The target is a STAS domain-containing protein from Planctomycetota.

Target sequence: MAITCEVFGDVLVAHAPEEVVDDTMSPFTNELSNMAERGQKRIVLQLDQSDTFDSAGLTTLLDFQDSLLELGGHLKLSGLTEVGETIFSMTRLDECFDICESVIDAVQSCQSQ

Starting minibinder sequence: SGEERERMKADLKDFLEGSKGVVKLYENLIAEAKNDGDKKREEFLKNLFKVIKEMHEVLKKRQEKAIAQ

This is the structural model for those sequences.
Amino acid sequence: MAITCEVFGDVLVAHAPEEVVDDTMSPFTNELSNMAERGQKRIVLQLDQSDTFDSAGLTTLLDFQDSLLELGGHLKLSGLTEVGETIFSMTRLDECFDICESVIDAVQSCQSQ
Amino acid sequence: SGEERERMKADLKDFLEGSKGVVKLYENLIAEAKNDGDKKREEFLKNLFKVIKEMHEVLKKRQEKAIAQ
């Protein structure tokens, strides 16, 4: 699976799939994990195109954050849509992730850490 | 630490109490969408509620695992 991403210094900005579900998130997070093993450990995930979610996809994202933290990295989320904001708020996933209002804020926050 | 355990117990209790309120809220919202004949909103709310219920269990299990470690 080809991942759309950009690099800003040591911060990797990656774009999440439109569907945050099991079939899409497993290969997506596997590729991000490969990049993290190679040194790309500060990751901002853009969710601006993500409008479909299920519990399996969200669980895969939680598991990826755990794995990234074990590698000494850090995950930030940005660009949540209205649908995404509703799901994260109602599930309290907004308490489990470091969520930023904009990708610029997320990148700057990663670089200061 | 005893303080951290007490805080985690309080957080779990709050989450469980909020889940009962969330169930009632979503039942009311689904009924409103049904009464309005808004099938898209009805299906969206049902799917949203399903995700919320399932993630409640996922987060509960993860909390229990963290406490055990």

All structures and binding effects described here are predicted by computation, not measured in experiments.

The first mutant carries F15Y in helix 1 of the binder, where Phe15 has no consistent contact with the target. The modelled interface is essentially unchanged. Tyr15 does not engage the target either, so its added hydroxyl appears to find no partner there. The starting design remains the current lead.

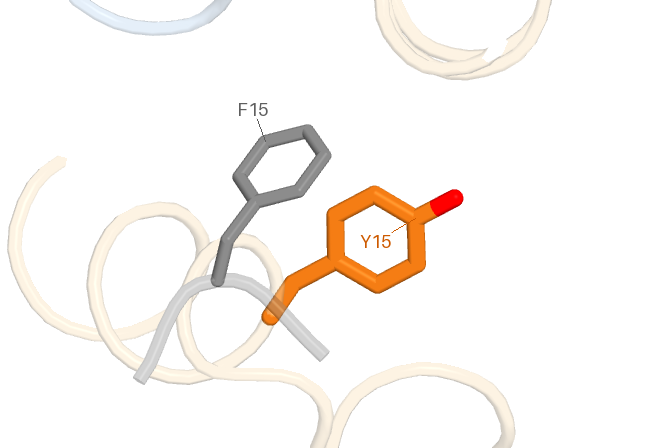
Close-up of F15Y with the old binder laid onto the new pose, the old side chain gray and the new one orange; target residues, blue in close-ups, are too distant to be drawn. Here and below, any dashes link polar atoms that lie close in one sampled model; a bond that most other predictions lack is treated as absent in the text.

D11E lengthens binder Asp11, a helix 1 residue that makes no lasting target contact. Predicted binding stays about level, and the mutation is not kept. Glu11 retains the negative charge and likewise stays out of the interface.

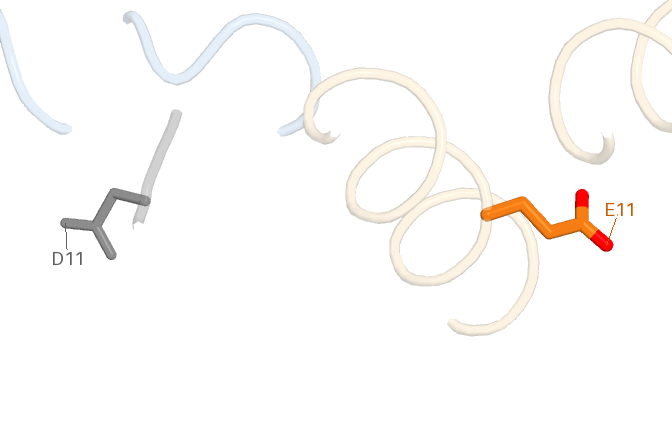
D11E, with the old binder laid onto the new pose and no target residue near enough to draw.

Near the binder's N terminus, G2S gives a small polar side chain to Gly2, which lies away from the target. The modelled interaction is neither appreciably stronger nor weaker. Ser2 also forms no regular target contact, and the current lead keeps its glycine.

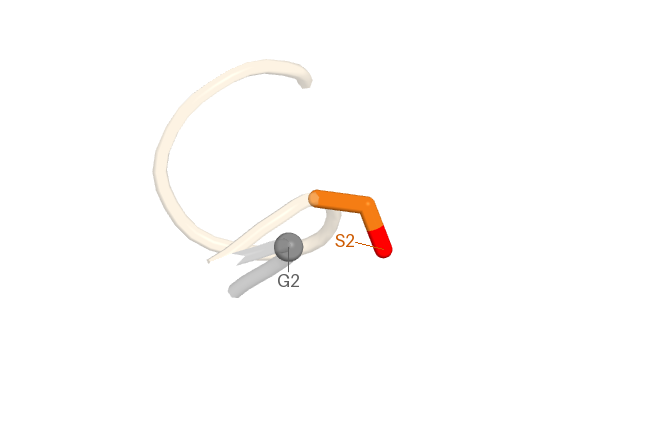
G2S, with no target residue close enough to show.

L48F places an aromatic ring in binder helix 2, where Leu48 rests against target Thr86 and Ile87. This makes little difference to the modelled interface and is not carried forward. Phe48 meets the same residues, suggesting that this patch accepts either hydrophobic side chain but gains nothing from the extra bulk.

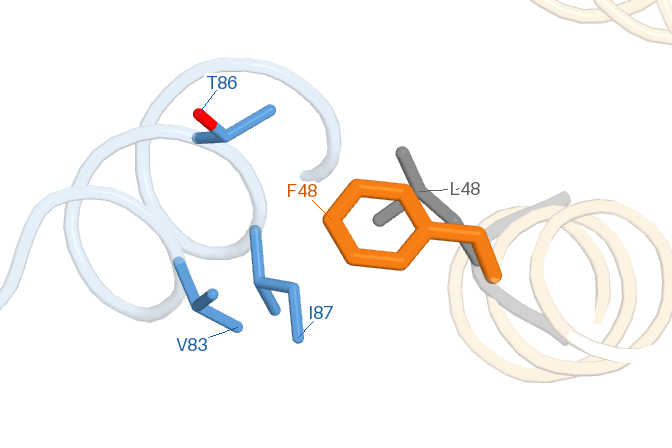
L48F beside target Val83, Thr86 and Ile87.

The double mutant V58M/L59Y alters neighbours in helix 2. Binder Val58 only grazes target Thr59 and Leu62, while binder Leu59 packs against target Leu93 and Cys96. The modelled interface deteriorates sharply, and neither mutation is kept. The mutant cannot be placed reliably on the target, so its contacts are unknown. The larger side chains may crowd the helix away from the surface, although their separate effects cannot be told apart.

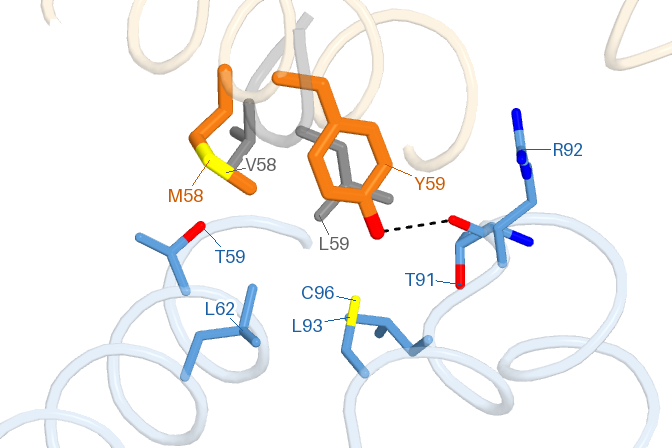
V58M and L59Y with target Thr59, Leu62, Thr91, Arg92, Leu93 and Cys96.

G2S is next combined with Y26W, which enlarges binder Tyr26, a helix 1 residue in marginal contact with target Met90. Predicted binding is much as before, so the current lead stands. Ser2 remains clear of the target, Trp26 still only brushes Met90, and binder Ile52 loses its packing against target Thr91. The larger ring apparently adds little useful contact.

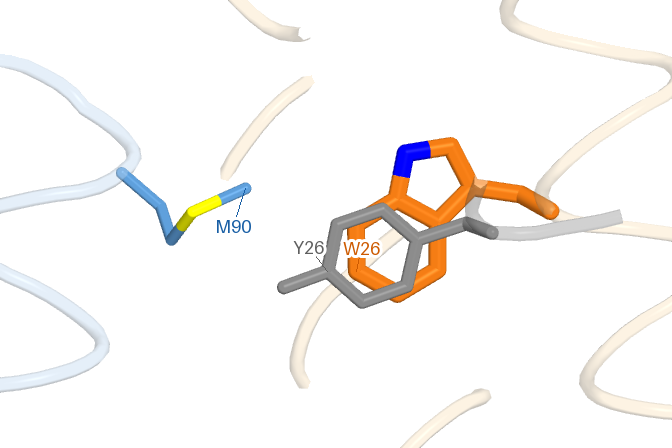
Y26W next to target Met90.

E54M and R62F together replace charged residues of helix 2 with hydrophobic ones. Binder Glu54 lies against target Ser55 and hydrogen-bonds to it, while binder Arg62 packs against target Leu62 and forms salt bridges with target Asp63 and Asp66. The modelled interaction gets much weaker, and the pair is discarded. No dependable binding geometry emerges. Neither new side chain can reproduce those polar interactions, which is a plausible cause, though either mutation could be responsible.

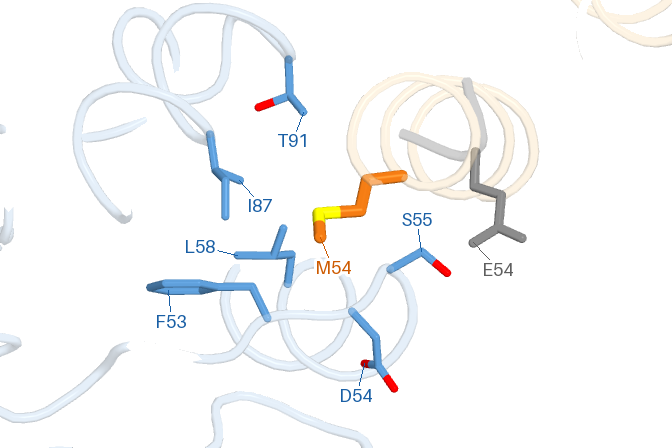
E54M among target Phe53, Asp54, Ser55, Leu58, Ile87 and Thr91.

In the Y26L/R62L mutant, leucine replaces both binder Tyr26, at the edge of target Met90, and binder Arg62, the partner of target Asp63 and Asp66. The combination is predicted to diminish binding greatly and is not adopted. The binder's position on the target becomes uncertain. Leucine cannot pair with the aspartates, so the lost charge is a likely factor, but a contribution from Y26L cannot be excluded.

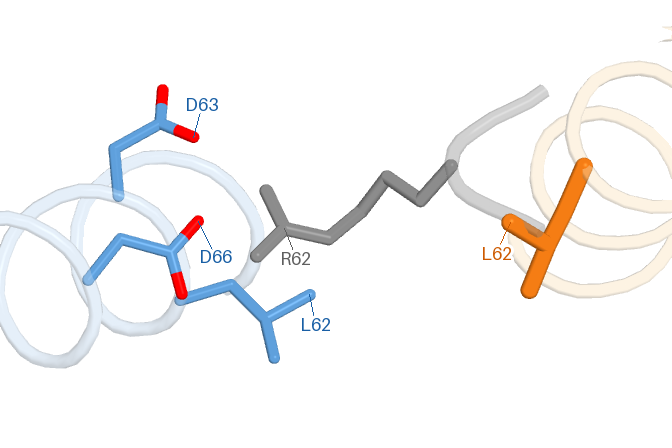
R62L with target Leu62, Asp63 and Asp66, the mutant laid onto the earlier design's pose.

Another mutant pairs R62L with F15I. In the current lead, Phe15 has no persistent target contact, whereas Arg62 reaches target Leu62, Asp63 and Asp66. A large deterioration of the modelled interface follows, and the current lead is retained. Again there is no trustworthy bound arrangement. Although Arg62 is not mutated alone, the mutants lacking it all fare similarly despite different accompanying mutations, which suggests that its salt bridges help anchor the binder.

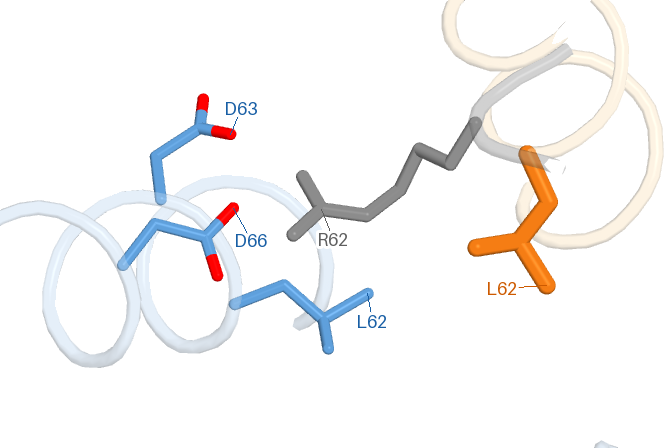
R62L near target Leu62, Asp63 and Asp66.

M55V shortens binder Met55, which extends from helix 2 to target Ser55, Leu58, Thr91 and Leu93. The modelled interaction gets weaker, so methionine stays. The mutant's placement is too uncertain to assign contacts to Val55. A short, β-branched side chain probably cannot fill the space that the long, flexible methionine occupies, and valine is also less favourable in a helix.

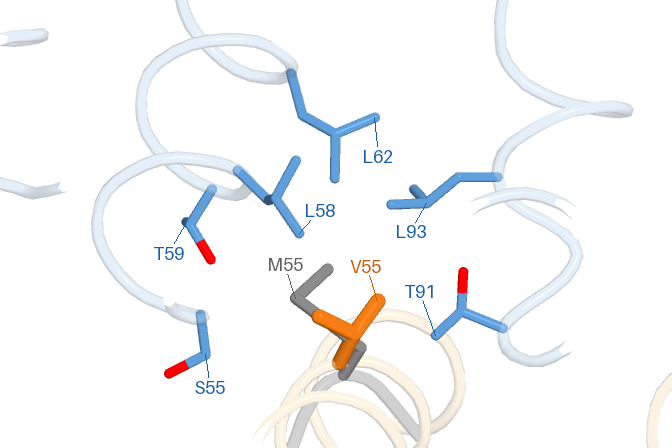
M55V with target Ser55, Leu58, Thr59, Leu62, Thr91 and Leu93.

Q63M exchanges binder Gln63, a polar helix 2 residue without a stable target contact, for a hydrophobic residue of similar length. The modelled interface improves markedly, and this mutant becomes the current lead. Met63 itself has no stable target contact either. Elsewhere, however, binder Tyr26 now packs against target Met90, and binder His56 hydrogen-bonds to the Met90 backbone and rests against target Thr91. The effect seems indirect, perhaps a shift in how the binder's helices sit together, but the contacts do not reveal the mechanism.

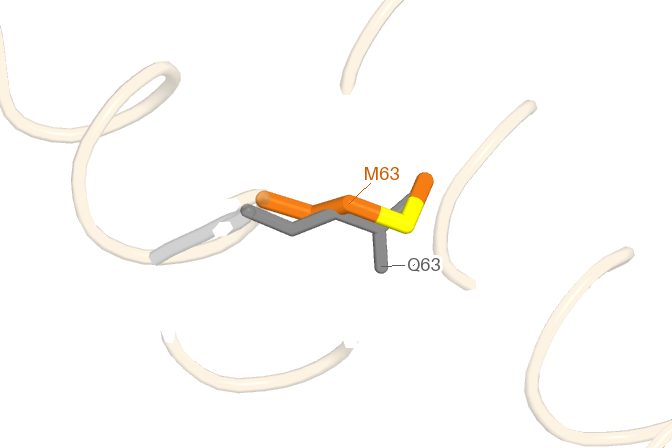
Q63M, with no target residue within drawing distance.

On the Q63M background, K24A removes the long, charged side chain of binder Lys24, which sits in helix 1 without engaging the target. Predicted binding holds steady, and the mutation is left behind. Ala24 is equally uninvolved, consistent with a position that matters little to the interface.

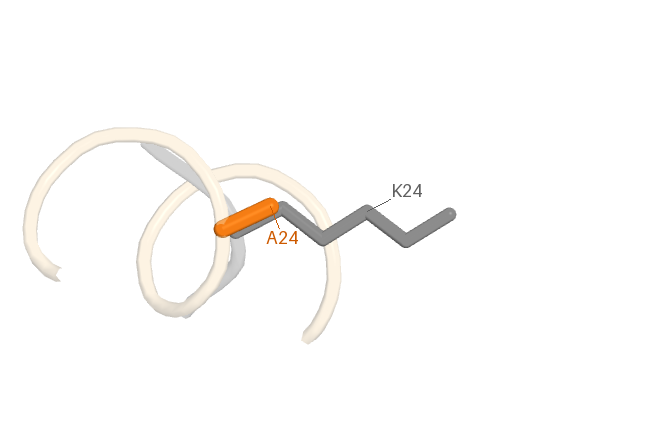
K24A, with no target residue near enough to appear.

Y26E introduces an acidic side chain where binder Tyr26 now lies against target Met90. The mutation is predicted to diminish binding and is not retained. Glu26 makes no sustained target contact, and although binder Phe49 comes to pack against Met90, this does not compensate. A carboxylate is presumably a poor substitute for an aromatic ring beside the nonpolar methionine.

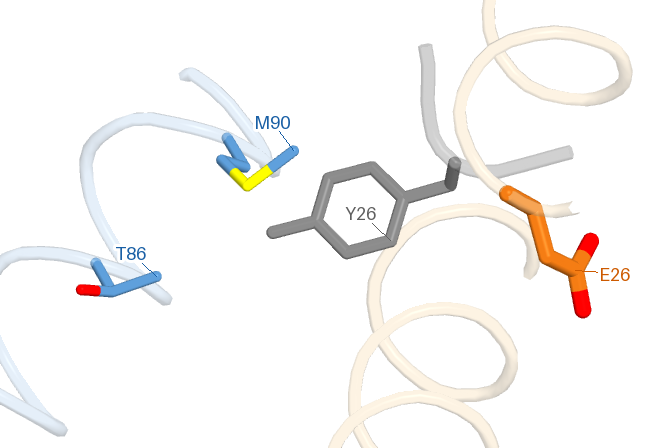
Y26E with target Thr86 and Met90.

One helical turn away, V22Q replaces binder Val22, which also contacts target Met90 in the current lead. The modelled interface deteriorates, and valine is kept. Gln22 still meets Met90 and additionally reaches target Arg92, as does binder Leu59, so the contacts alone do not explain the result. One possibility is that partly burying a polar amide costs more than the added packing returns.

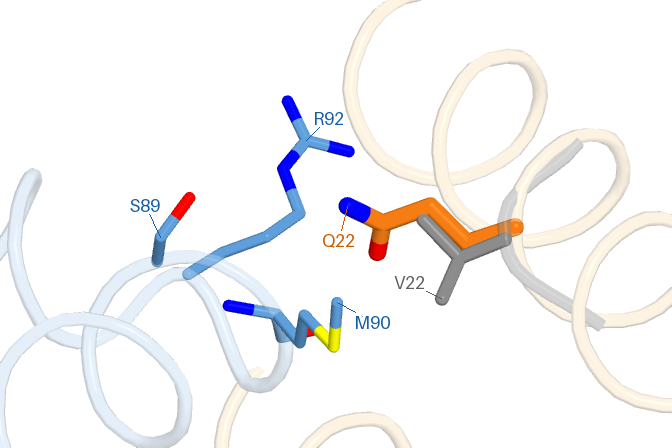
V22Q alongside target Ser89, Met90 and Arg92.

M55Q puts an amide in place of the thioether of binder Met55, which nestles among target Ser55, Leu58, Thr91 and Leu93. The modelled interaction becomes far weaker, leaving the current lead in place. No reliable complex is obtained for this mutant. Glutamine has nearly the reach of methionine but is polar, while valine is nonpolar but short, so the results at this position together suggest a need for both length and hydrophobicity.

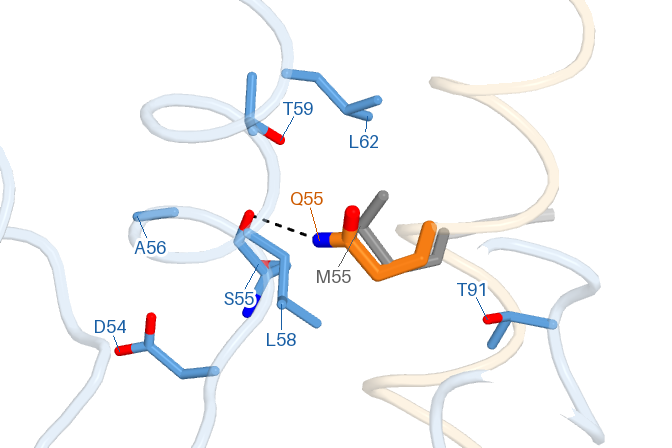
M55Q with nearby target residues, including Ser55, Leu58, Leu62 and Thr91.

The F15Y/Y26F mutant adds a hydroxyl to one helix 1 ring and removes it from another. In the current lead, binder Phe15 touches target Arg92 and binder Tyr26 packs against target Met90. The pair is predicted to boost binding, and the mutant becomes the current lead. Tyr15 hydrogen-bonds to the backbone of target Thr91 and lies against Thr91 and Arg92, while Phe26 preserves the Met90 contact. In helix 2, Phe44 gains packing with target Val83, and Val51 with target Phe53 and Ile87. Binder Glu54 no longer packs against target Ser55, nor binder Leu59 against target Cys96.

The new hydrogen bond and a less polar ring beside Met90 may both help, and neither mutation can be credited alone. F15Y has no clear effect in the starting design, possibly because position 15 does not engage the target there.

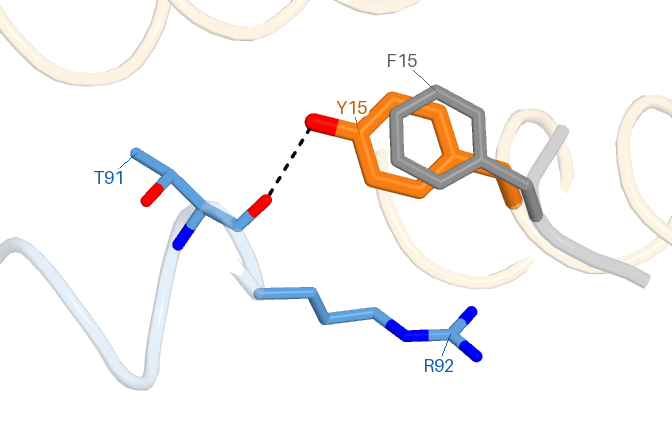
F15Y with target Thr91 and Arg92.

The best design overall carries F15Y, Y26F and Q63M. Its interface is modelled with confidence, and its predicted binding is far better than that of the starting design.

Final minibinder sequence: SGEERERMKADLKDYLEGSKGVVKLFENLIAEAKNDGDKKREEFLKNLFKVIKEMHEVLKKRMEKAIAQ

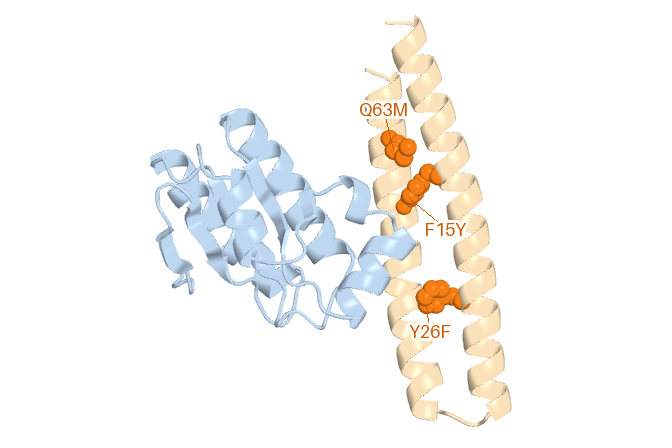
The whole final complex, with the target pale blue, the binder pale orange and the side chains that differ from the start as orange spheres.

Against this target, the predictions favour a hydrophobic face on binder helix 2, supported by specific polar contacts. At its centre, position 55 is best served by a long, nonpolar side chain such as methionine, which reaches target Ser55, Leu58, Thr91 and Leu93. Binder Phe44, Leu48, Val51, Ile52 and Leu59 extend this face across target Phe53, Val83, Ile87, Met90, Thr91 and Leu93, with phenylalanine also tolerated at position 48. Binder position 62 appears to need a positive charge facing target Asp63 and Asp66. Binder Glu54 and His56 add hydrogen bonds to target Ser55 and the Met90 backbone, respectively.

On helix 1, the favoured arrangement has a nonpolar Val22 and an aromatic residue at position 26 against target Met90, with Tyr15 bonding to the backbone of target Thr91. Methionine is preferred to glutamine at binder position 63 despite lying outside the direct interface, whereas the mutations tried at positions 2, 11 and 24 make little difference. The predictions argue against shortening binder Met55 and against polar or acidic replacements at positions 22, 26 and 55. On the less direct evidence of double mutants, they also discourage making Arg62 hydrophobic or enlarging positions 58 and 59 together.